# Stepwise mutation of a minibinder against an HpcH/HpaI aldolase/citrate lyase domain-containing protein from Betaproteobacteria

Target sequence: MTSLPTNTFKQALAANRPLIGLWCNFAFLPTVEALAHAGFDWLLLDMEHTQSNLDTISTQLLALRGTPSAAVVRVPSNDMADVKRLLDAGTTNLMIPNIRSAAEAAEAVSYTRFAPEGLRGVAGSTRGGGYTRYKDYMARANDEIALVLQIESREALEELDAICRVPGVDAVFIGPSDLAASLGHRGQPGHPVVQAAISKAIAIGKAAGKAVGILTVDGKGEPYLEQGATMVGVGSDLHLLVAAADALAARFKMSV

Starting binder sequence: MSEEGKEKADEAAEFIVKKYQEINKLAFKDLGKPSEEEKESIVELAKKLDKIMKLVLELTEETAEELDKAYEKYKAEAEEEAEKLKEMIERQR

Predicted complex (target, then binder):
């Protein structure tokens, strides 16, 4: 008899453990497999801003099975069908973009949970249910899902405390580029106004007992870790590849 | 918007950043679990800092002088709340 695996990523969020992750922008199985053992605690499998679909996500989930890196899937939107299909495909850690209110947060929670706790359609003959082999799936499925809600607008910041108090939210995650745009400082996430908003999100989310995350593609995660953010993305596969390729090519260019 | 108004807005935003960073490092960095009293104080500090943030985001040339007076009042209120929170953290830790 096999049991549903414990969601150790969820446990680590609740324990306030620092979790360093990487964005996977290429939506490409070989790069995910290559990165699976690099030492990141989580890899973001993005469906919002990539060409990924359920099939490509499913293969990437297979590549991470049994590896040290947790898969976190960002859905295209706060959509019942997308959430259900990804959970059935076996993802257990979801990131929902652009949550702006407690009502939207509650909808996201409801989409992840079987009745009576939510609206997710019941199924156990799926990869998520171990193709029927997880005999405790119906009893434990709702409890083993980590839900990470992106906070990336002025509206969301004003509602942040209410969002964080929604039962079933495990973390809030700051999208600094969209937040900067929403605050009138597009392209300037380092602006004091944007940094103030980021630090507020850390304060409020942590005070509400939730993990707080942020993406920084420049590798400078330490200032946010020092403030108590624990789900910190420090780059992307795209940025790493392009920067390394550019540097290598530059070593052999003689144009001056 | 005047250059004087932009400088004031930046100063106010930097005050907010510094205050949050200071409090966050004290309250959360070491995997500590703030008490319910500390959590409530953090929320109250955030409310006071939100008053300053609203001034920063809504600054106009016509309101710059009135804004300066409001800023100094809200800054004093936020500093008082932050000191109360720091003392609470130090006493309980």
């Amino acid at each position: 008899m096999t049991s549903l695996p414990t969601n150790t990523f969820k446990q680590a969020l609740a324990a306030n453990r620092p979790l360093i992750g990487l964005w996977c922008n290429f939506a490409f199985l070989p790069t995910v497999e290559a990165l699976a053992h690099a030492g990141f605690d989580w890899l973001l499998l993005d469906m919002e801003h990539t060409q990924s679909n359920l099939d490509t996500i499913s293969t990437q989930l297979l590549a991470l099975r049994g590896t040290p890196s947790a898969a976190v899937v960002r859905v295209p939107s706060n959509d019942m069908a997308d959430v259900k299909r990804l959970l059935d495909a076996g993802t257990t850690n979801l990131m929902i973009p652009n949550i702006r209110s407690a009502a939207e947060a509650a909808e996201a929670v409801s989409y992840t949970r079987f009745a009576p706790e939510g609206l997710r359609g019941v199924a156990g003959s799926t990869r998520g249910g171990g193709y029927t082999r997880y005999k405790d799936y119906m009893a434990r499925a709702n409890d083993e899902i980590a839900l990470v809600l992106q906070i990336e607008s002025r509206e969301a910041l004003e509602e942040l405390d209410a969002i964080c108090r929604v039962p079933g939210v495990d973390a809030v995650f700051i999208g600094p580029s969209d937040l900067a745009a929403s605050l009138g400082h597009r392209g300037q996430p380092g602006h004091p106004v944007v940094q103030a908003a980021i630090s507020k999100a850390i304060a409020i989310g942590k005070a509400a007992g939730k993990a707080v995350g942020i993406l920084t593609v420049d590798g400078k995660g330490e200032p946010y870790l020092e403030q108590g953010a624990t789900m910190v993305g420090v780059g992307s596969d795209l940025h790493l590849l392009v920067a390394a390729a550019d540097a290598l090519a530059a070593r052999f260019k003689m144009s001056v | 918007m005047s250059e004087e108004g932009k400088e004031k807005a930046d100063e106010a935003a930097e005050f907010i950043v510094k205050k949050y960073q200071e409090i966050n490092k004290l309250a959360f960095k070491d995997l500590g679990k703030p008490s319910e009293e500390e959590k409530e104080s953090i929320v109250e500090l955030a409310k006071k800092l939100d008053k300053i943030m609203k001034l920063v985001l809504e600054l106009t040339e016509e309101t710059a002088e009135e804004l300066d007076k409001a800023y100094e009042k809200y800054k004093a209120e936020a500093e008082e709340e932050a000191e109360k929170l720091k003392e609470m953290i130090e006493r309980q830790r």

All structures and binding effects here are computed rather than measured, and may be mistaken.

## Step 1: Asn24→Tyr, Asp50→Phe and Glu58→Asn

With Asn24→Tyr in the binder's first helix and Asp50→Phe and Glu58→Asn in its second, computed binding falls steeply. In the starting design, Asn24 hydrogen-bonds to the target's Gln227 and Ser199 backbone, while Asp50 and Glu58 form salt bridges with the target's Lys200 and Arg154. The variant cannot be placed reliably, so its contacts are unknown. Removing both charges and adding two bulky rings plausibly spoils the fit, but no mutation can be singled out. The starting design remains the running best.

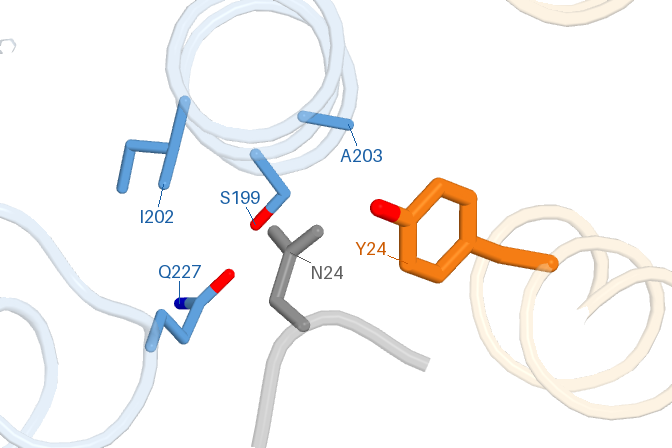
Asn24→Tyr, laid onto the earlier pose near target Ser199, Ala203 and Gln227, with the old side chain gray, the new one orange and target residues blue. Throughout, dashed lines are the polar contacts of just the one model drawn; the text goes by what most predictions agree on, which may be fewer bonds.

## Step 2: Glu58→Asp

Glu58→Asp makes the modelled interaction stronger, and the variant becomes the running best. The salt bridge to the target's Arg154 survives, and the binder's Lys25 gains a contact with the target's Gln227. Aspartate carries the same charge on a shorter side chain, so it may give up less flexibility when it pairs with arginine.

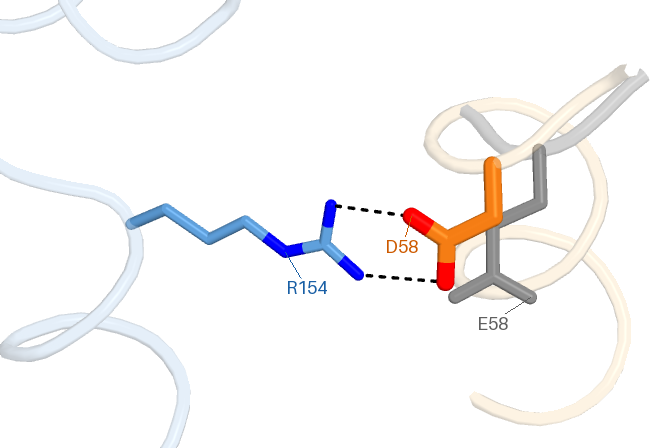
Glu58→Asp beside target Arg154.

## Step 3: Met53→Leu

Computed binding is essentially unchanged by Met53→Leu in the second helix. Methionine rests against the target's Val193 and Ala196, whereas the shorter, branched leucine only grazes Ala196 and Lys200. The looser packing has no evident cost, which suggests that this contact contributes modestly. Met53 stays.

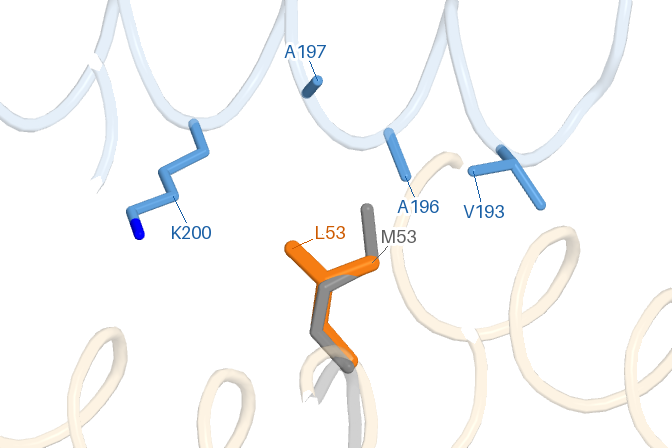
Met53→Leu near target Val193, Ala196 and Lys200.

## Step 4: Gly5→Leu, Val17→Ala and Lys29→Val

When Gly5→Leu, Val17→Ala and Lys29→Val enter the first helix together, computed binding goes up, and all three are carried forward. Position 5 makes no lasting target contact as either residue, though leucine generally suits a helix better than glycine. Ala17 keeps the target's Ala196 but gives up valine's contacts with Pro192 and Gln195. Val29 settles against the target's Glu226 and Gln227, where Lys29 has no steady hold in the preceding design.

Elsewhere, the binder's Phe28 gains the target's Ala207, Lys25 loosens from Glu226 and Gln227, and Leu31 leaves the target's Asn16. A steadier helix, a closer approach or the new valine packing could each contribute, and the credit cannot be divided.

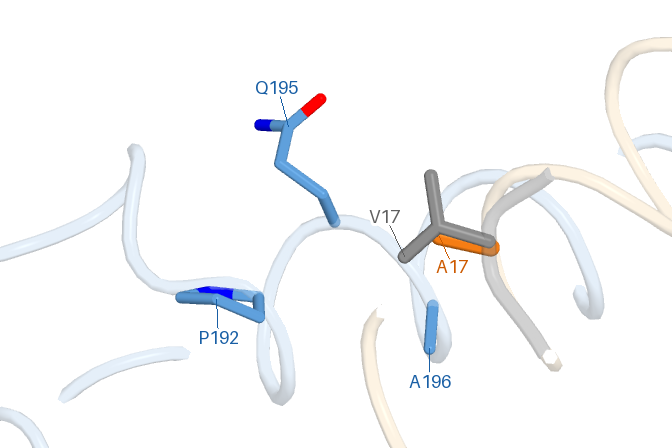
Val17→Ala facing target Pro192, Gln195 and Ala196.

## Step 5: Gln21→Leu, Phe28→Gln and Ile42→Met

The combination of Gln21→Leu, Phe28→Gln and Ile42→Met weakens the modelled interaction and is set aside. Leu21 still lies against the target's Gln227, and Met42, in the second helix, adds Ala207 to the existing Ala203 contact. Gln28, however, abandons the target's Lys206 and Ala207 for the loop residue Gly228, and the binder's Val29 loses Glu226 and Gln227. A polar amide probably covers alanine and the hydrocarbon stem of lysine less well than a ring does, although this mutation is not tested alone.

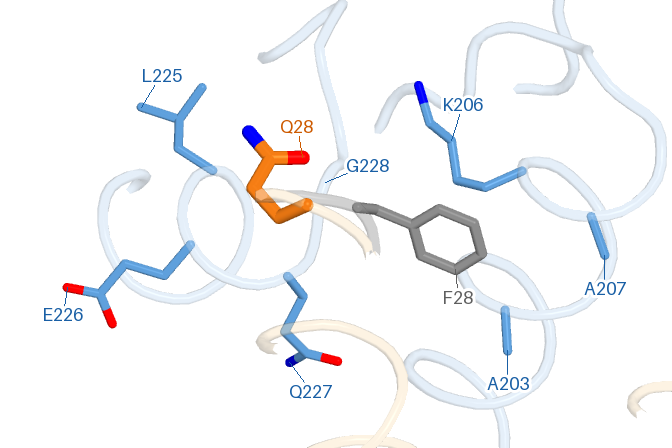
Phe28→Gln among target Lys206, Ala207 and Gly228.

## Step 6: Val29→Ile

Val29→Ile leaves computed binding about where it is. Both β-branched side chains lie against the target's Glu226 and Gln227, so the extra carbon appears to add little. Contacts shift elsewhere, including a new hydrogen bond from the binder's Asp10 to the target's His191 and the loss of Met53's contact with Val193, without net benefit. The running best keeps valine.

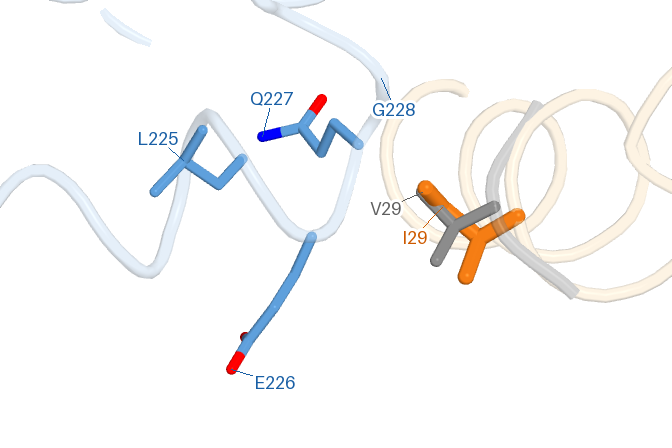
Val29→Ile against target Glu226 and Gln227.

## Step 7: Ala13→Tyr

Computed binding goes down with Ala13→Tyr in the first helix, so alanine is retained. Tyrosine keeps alanine's contacts with the target's Pro192 and Val193 and also reaches His191. In the second helix, however, Met53 loses the target's Val193 and Leu57 loses Leu183. The large ring may act as a wedge, holding the neighboring helix away from the surface.

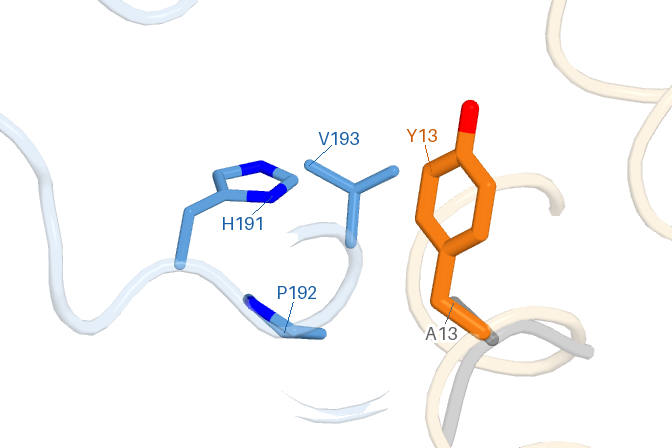
Ala13→Tyr beside target His191, Pro192 and Val193.

## Step 8: Glu14→Arg

Glu14→Arg has no appreciable effect on the modelled interaction and is not adopted. Either side chain touches the target's Pro192, and neither forms a salt bridge with the target. Tolerance of a charge reversal suggests that the contact relies on the hydrocarbon stem the two share.

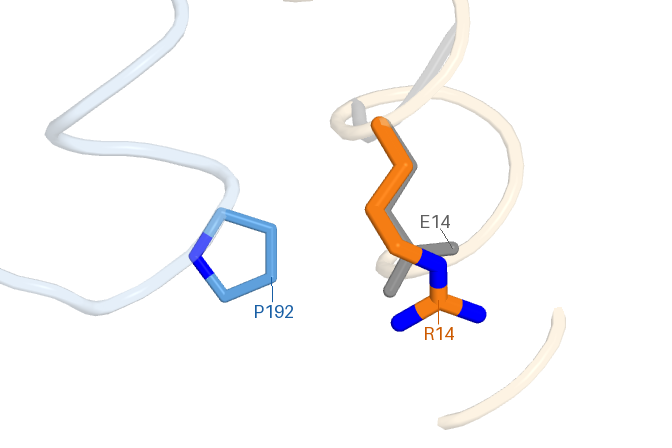
Glu14→Arg next to target Pro192.

## Step 9: Asp10→Thr

With Asp10→Thr, computed binding holds level. Aspartate only skims the target's His191 and Pro192, and threonine skims Pro192 alone. This first-helix position seems too peripheral for its charge to matter much, and Asp10 remains.

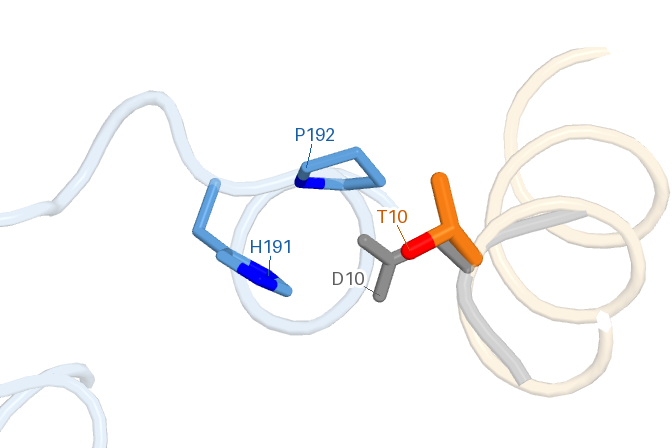
Asp10→Thr near target His191 and Pro192.

## Step 10: Phe28→Tyr

After Phe28→Tyr, the modelled interaction is about as strong as before. The ring stays on the target's Lys206 and now lies against Ala203, while the tyrosine hydrogen-bonds to the backbone of Ala203 and Ala207. These bonds may simply repay the cost of stripping water from the hydroxyl. An aromatic ring of either kind appears to serve, and the running best keeps phenylalanine.

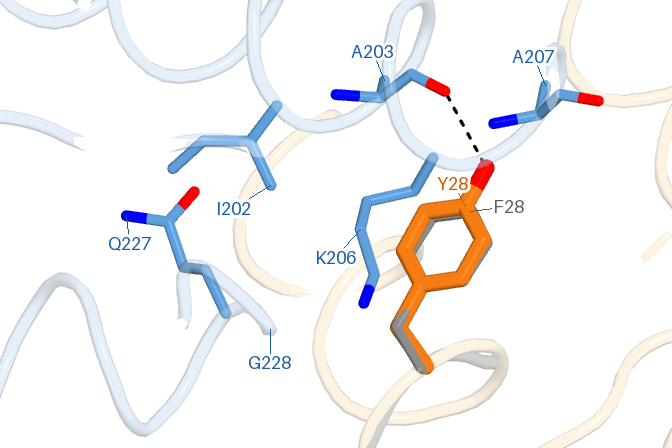
Phe28→Tyr beside target Ala203, Lys206 and Ala207.

## Step 11: Val43→Ile

Val43→Ile, in the second helix, neither raises nor lowers computed binding noticeably. Isoleucine turns a glancing touch on the target's Ala207 into a firmer contact. That small residue is already met by the binder's Phe28 and Lys39, so further cover may offer little. The mutation is not kept.

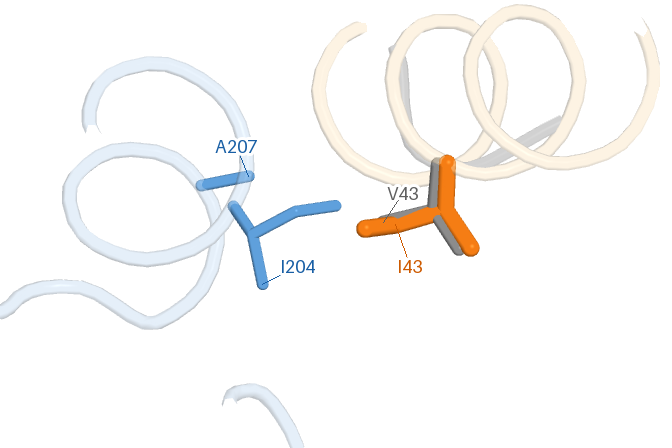
Val43→Ile near target Ile204 and Ala207.

## Step 12: Lys39→Pro

Lys39→Pro makes the modelled interaction much weaker and is discarded. Lysine lies against the target's Ala207, which proline scarcely reaches, and the binder's Met53 also loses the target's Val193. These changes alone seem small for such a drop. Proline lacks a backbone amide hydrogen and restricts the chain's geometry, so it may also distort the start of the second helix.

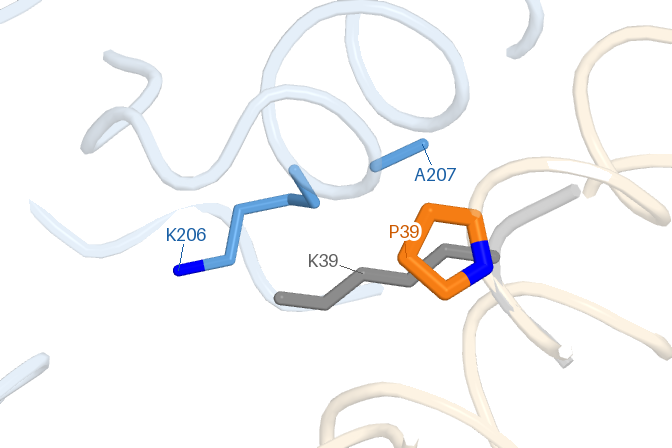
Lys39→Pro near target Lys206 and Ala207.

## Step 13: Tyr20→Ala, Lys25→Arg and Phe28→Leu

Under Tyr20→Ala, Lys25→Arg and Phe28→Leu, all in the first helix, computed binding goes down sharply. Tyr20 spans the target's Ser199, Lys200 and Ala203, whereas alanine just brushes Ser199. Leu28 moves from the target's Lys206 and Ala207 to Glu226 and Gly228. Arg25 does gain a salt bridge with Glu226, though the binder's Val29 loses contact with that residue. The loss of both rings is the likeliest cause, but their separate shares are unknown. The running best is unchanged.

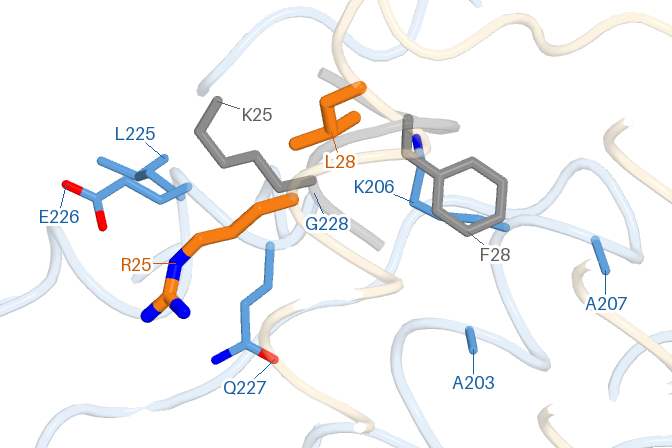
Phe28→Leu and Lys25→Arg near target Lys206, Ala207, Glu226 and Gly228.

## Step 14: Lys39→Glu, Ile42→Leu and Met53→Ile

Applying Lys39→Glu, Ile42→Leu and Met53→Ile to the second helix leaves the modelled interaction far weaker, and none is kept. Positions 39 and 42 lose their hold on the target's Ala207 and Ala203, respectively. Ile53 trades the target's Val193 and Ala196 for Lys200, and the binder's Val29 slips off Gln227. Packing thus deteriorates along the helix, which suggests that shape matters as well as hydrophobicity, though no one mutation can be blamed.

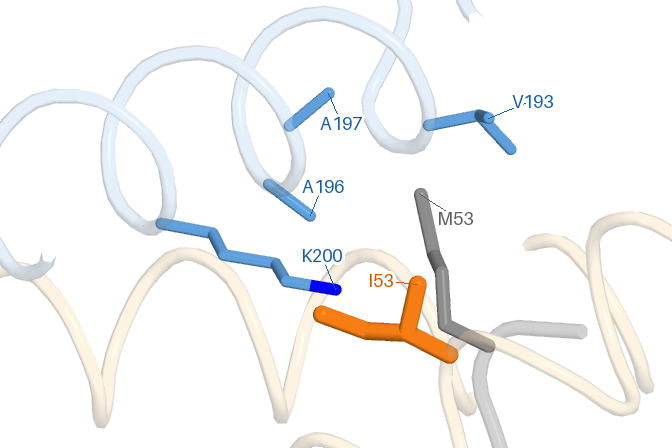
Met53→Ile near target Val193, Ala196 and Lys200.

## Step 15: Met53→Leu

Met53→Leu, now on the background established in step 4, again makes no real difference to computed binding. Leucine gives up the target's Val193 and Ala196 and only brushes Lys200. The agreement with step 3 suggests that losing this packing does not by itself explain the drop in step 14. Methionine is retained.

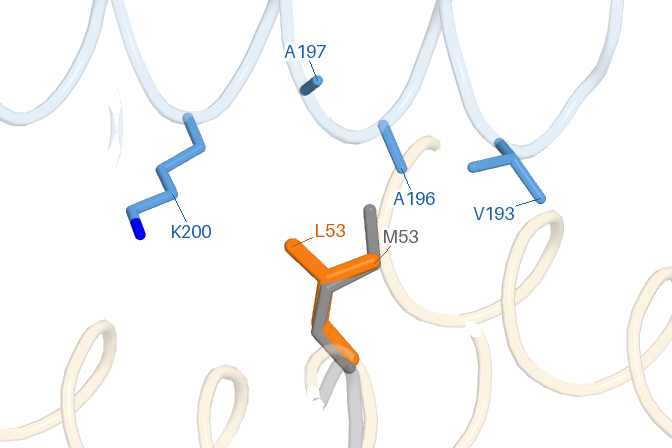
Met53→Leu on the later background, near target Val193, Ala196 and Lys200.

## The resulting design

The best design overall comes from step 4 and carries Gly5→Leu, Val17→Ala, Lys29→Val and Glu58→Asp. Its interface is modelled with confidence, and its computed binding is far stronger than that of the starting design.

Final binder sequence: MSEELKEKADEAAEFIAKKYQEINKLAFVDLGKPSEEEKESIVELAKKLDKIMKLVLDLTEETAEELDKAYEKYKAEAEEEAEKLKEMIERQR

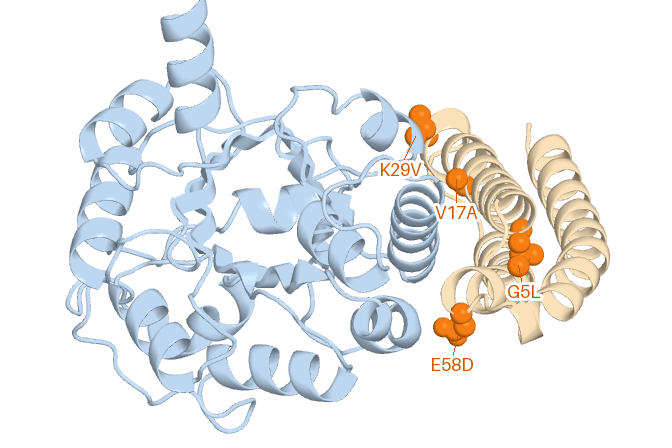
The whole final complex, with the target pale blue, the binder pale orange and the side chains that differ from the start as orange spheres.

## What the target wants from a binder

The predictions favor two helices lying along the target's surface from Pro192 to Ala207, with further contacts at Arg154, Leu183, Glu226 and Gln227. On the binder's first helix, they favor small residues at 13 and 17, facing the target's Pro192, Val193 and Ala196. Farther along, they favor Tyr20 across Ser199, Lys200 and Ala203, a hydrogen-bonding Asn24, phenylalanine or tyrosine at 28 against Lys206, and valine or isoleucine at 29 against Glu226 and Gln227.

On the second helix, the favored pattern places Lys39 and Ile42 on the target's Ala207 and Ala203, methionine or leucine at 53, and Leu57 against Arg154 and Leu183. Aspartates at 50 and 58 pair with the target's Lys200 and Arg154. The case for positions 17, 20, 24, 42 and 50 rests on contacts and combined mutations, and Leu57 is never varied. Positions 10, 14 and 43 tolerate the substitutions tried.

The predictions disfavor a bulky ring at 13 and proline at 39. They also disfavor the combinations that remove the ring at 28, strip away the polar anchors or loosen the second helix's packing. Added contacts or hydrogen bonds do not reliably raise computed binding, so the predictions favor preserving the fit of both helices over enlarging any one contact.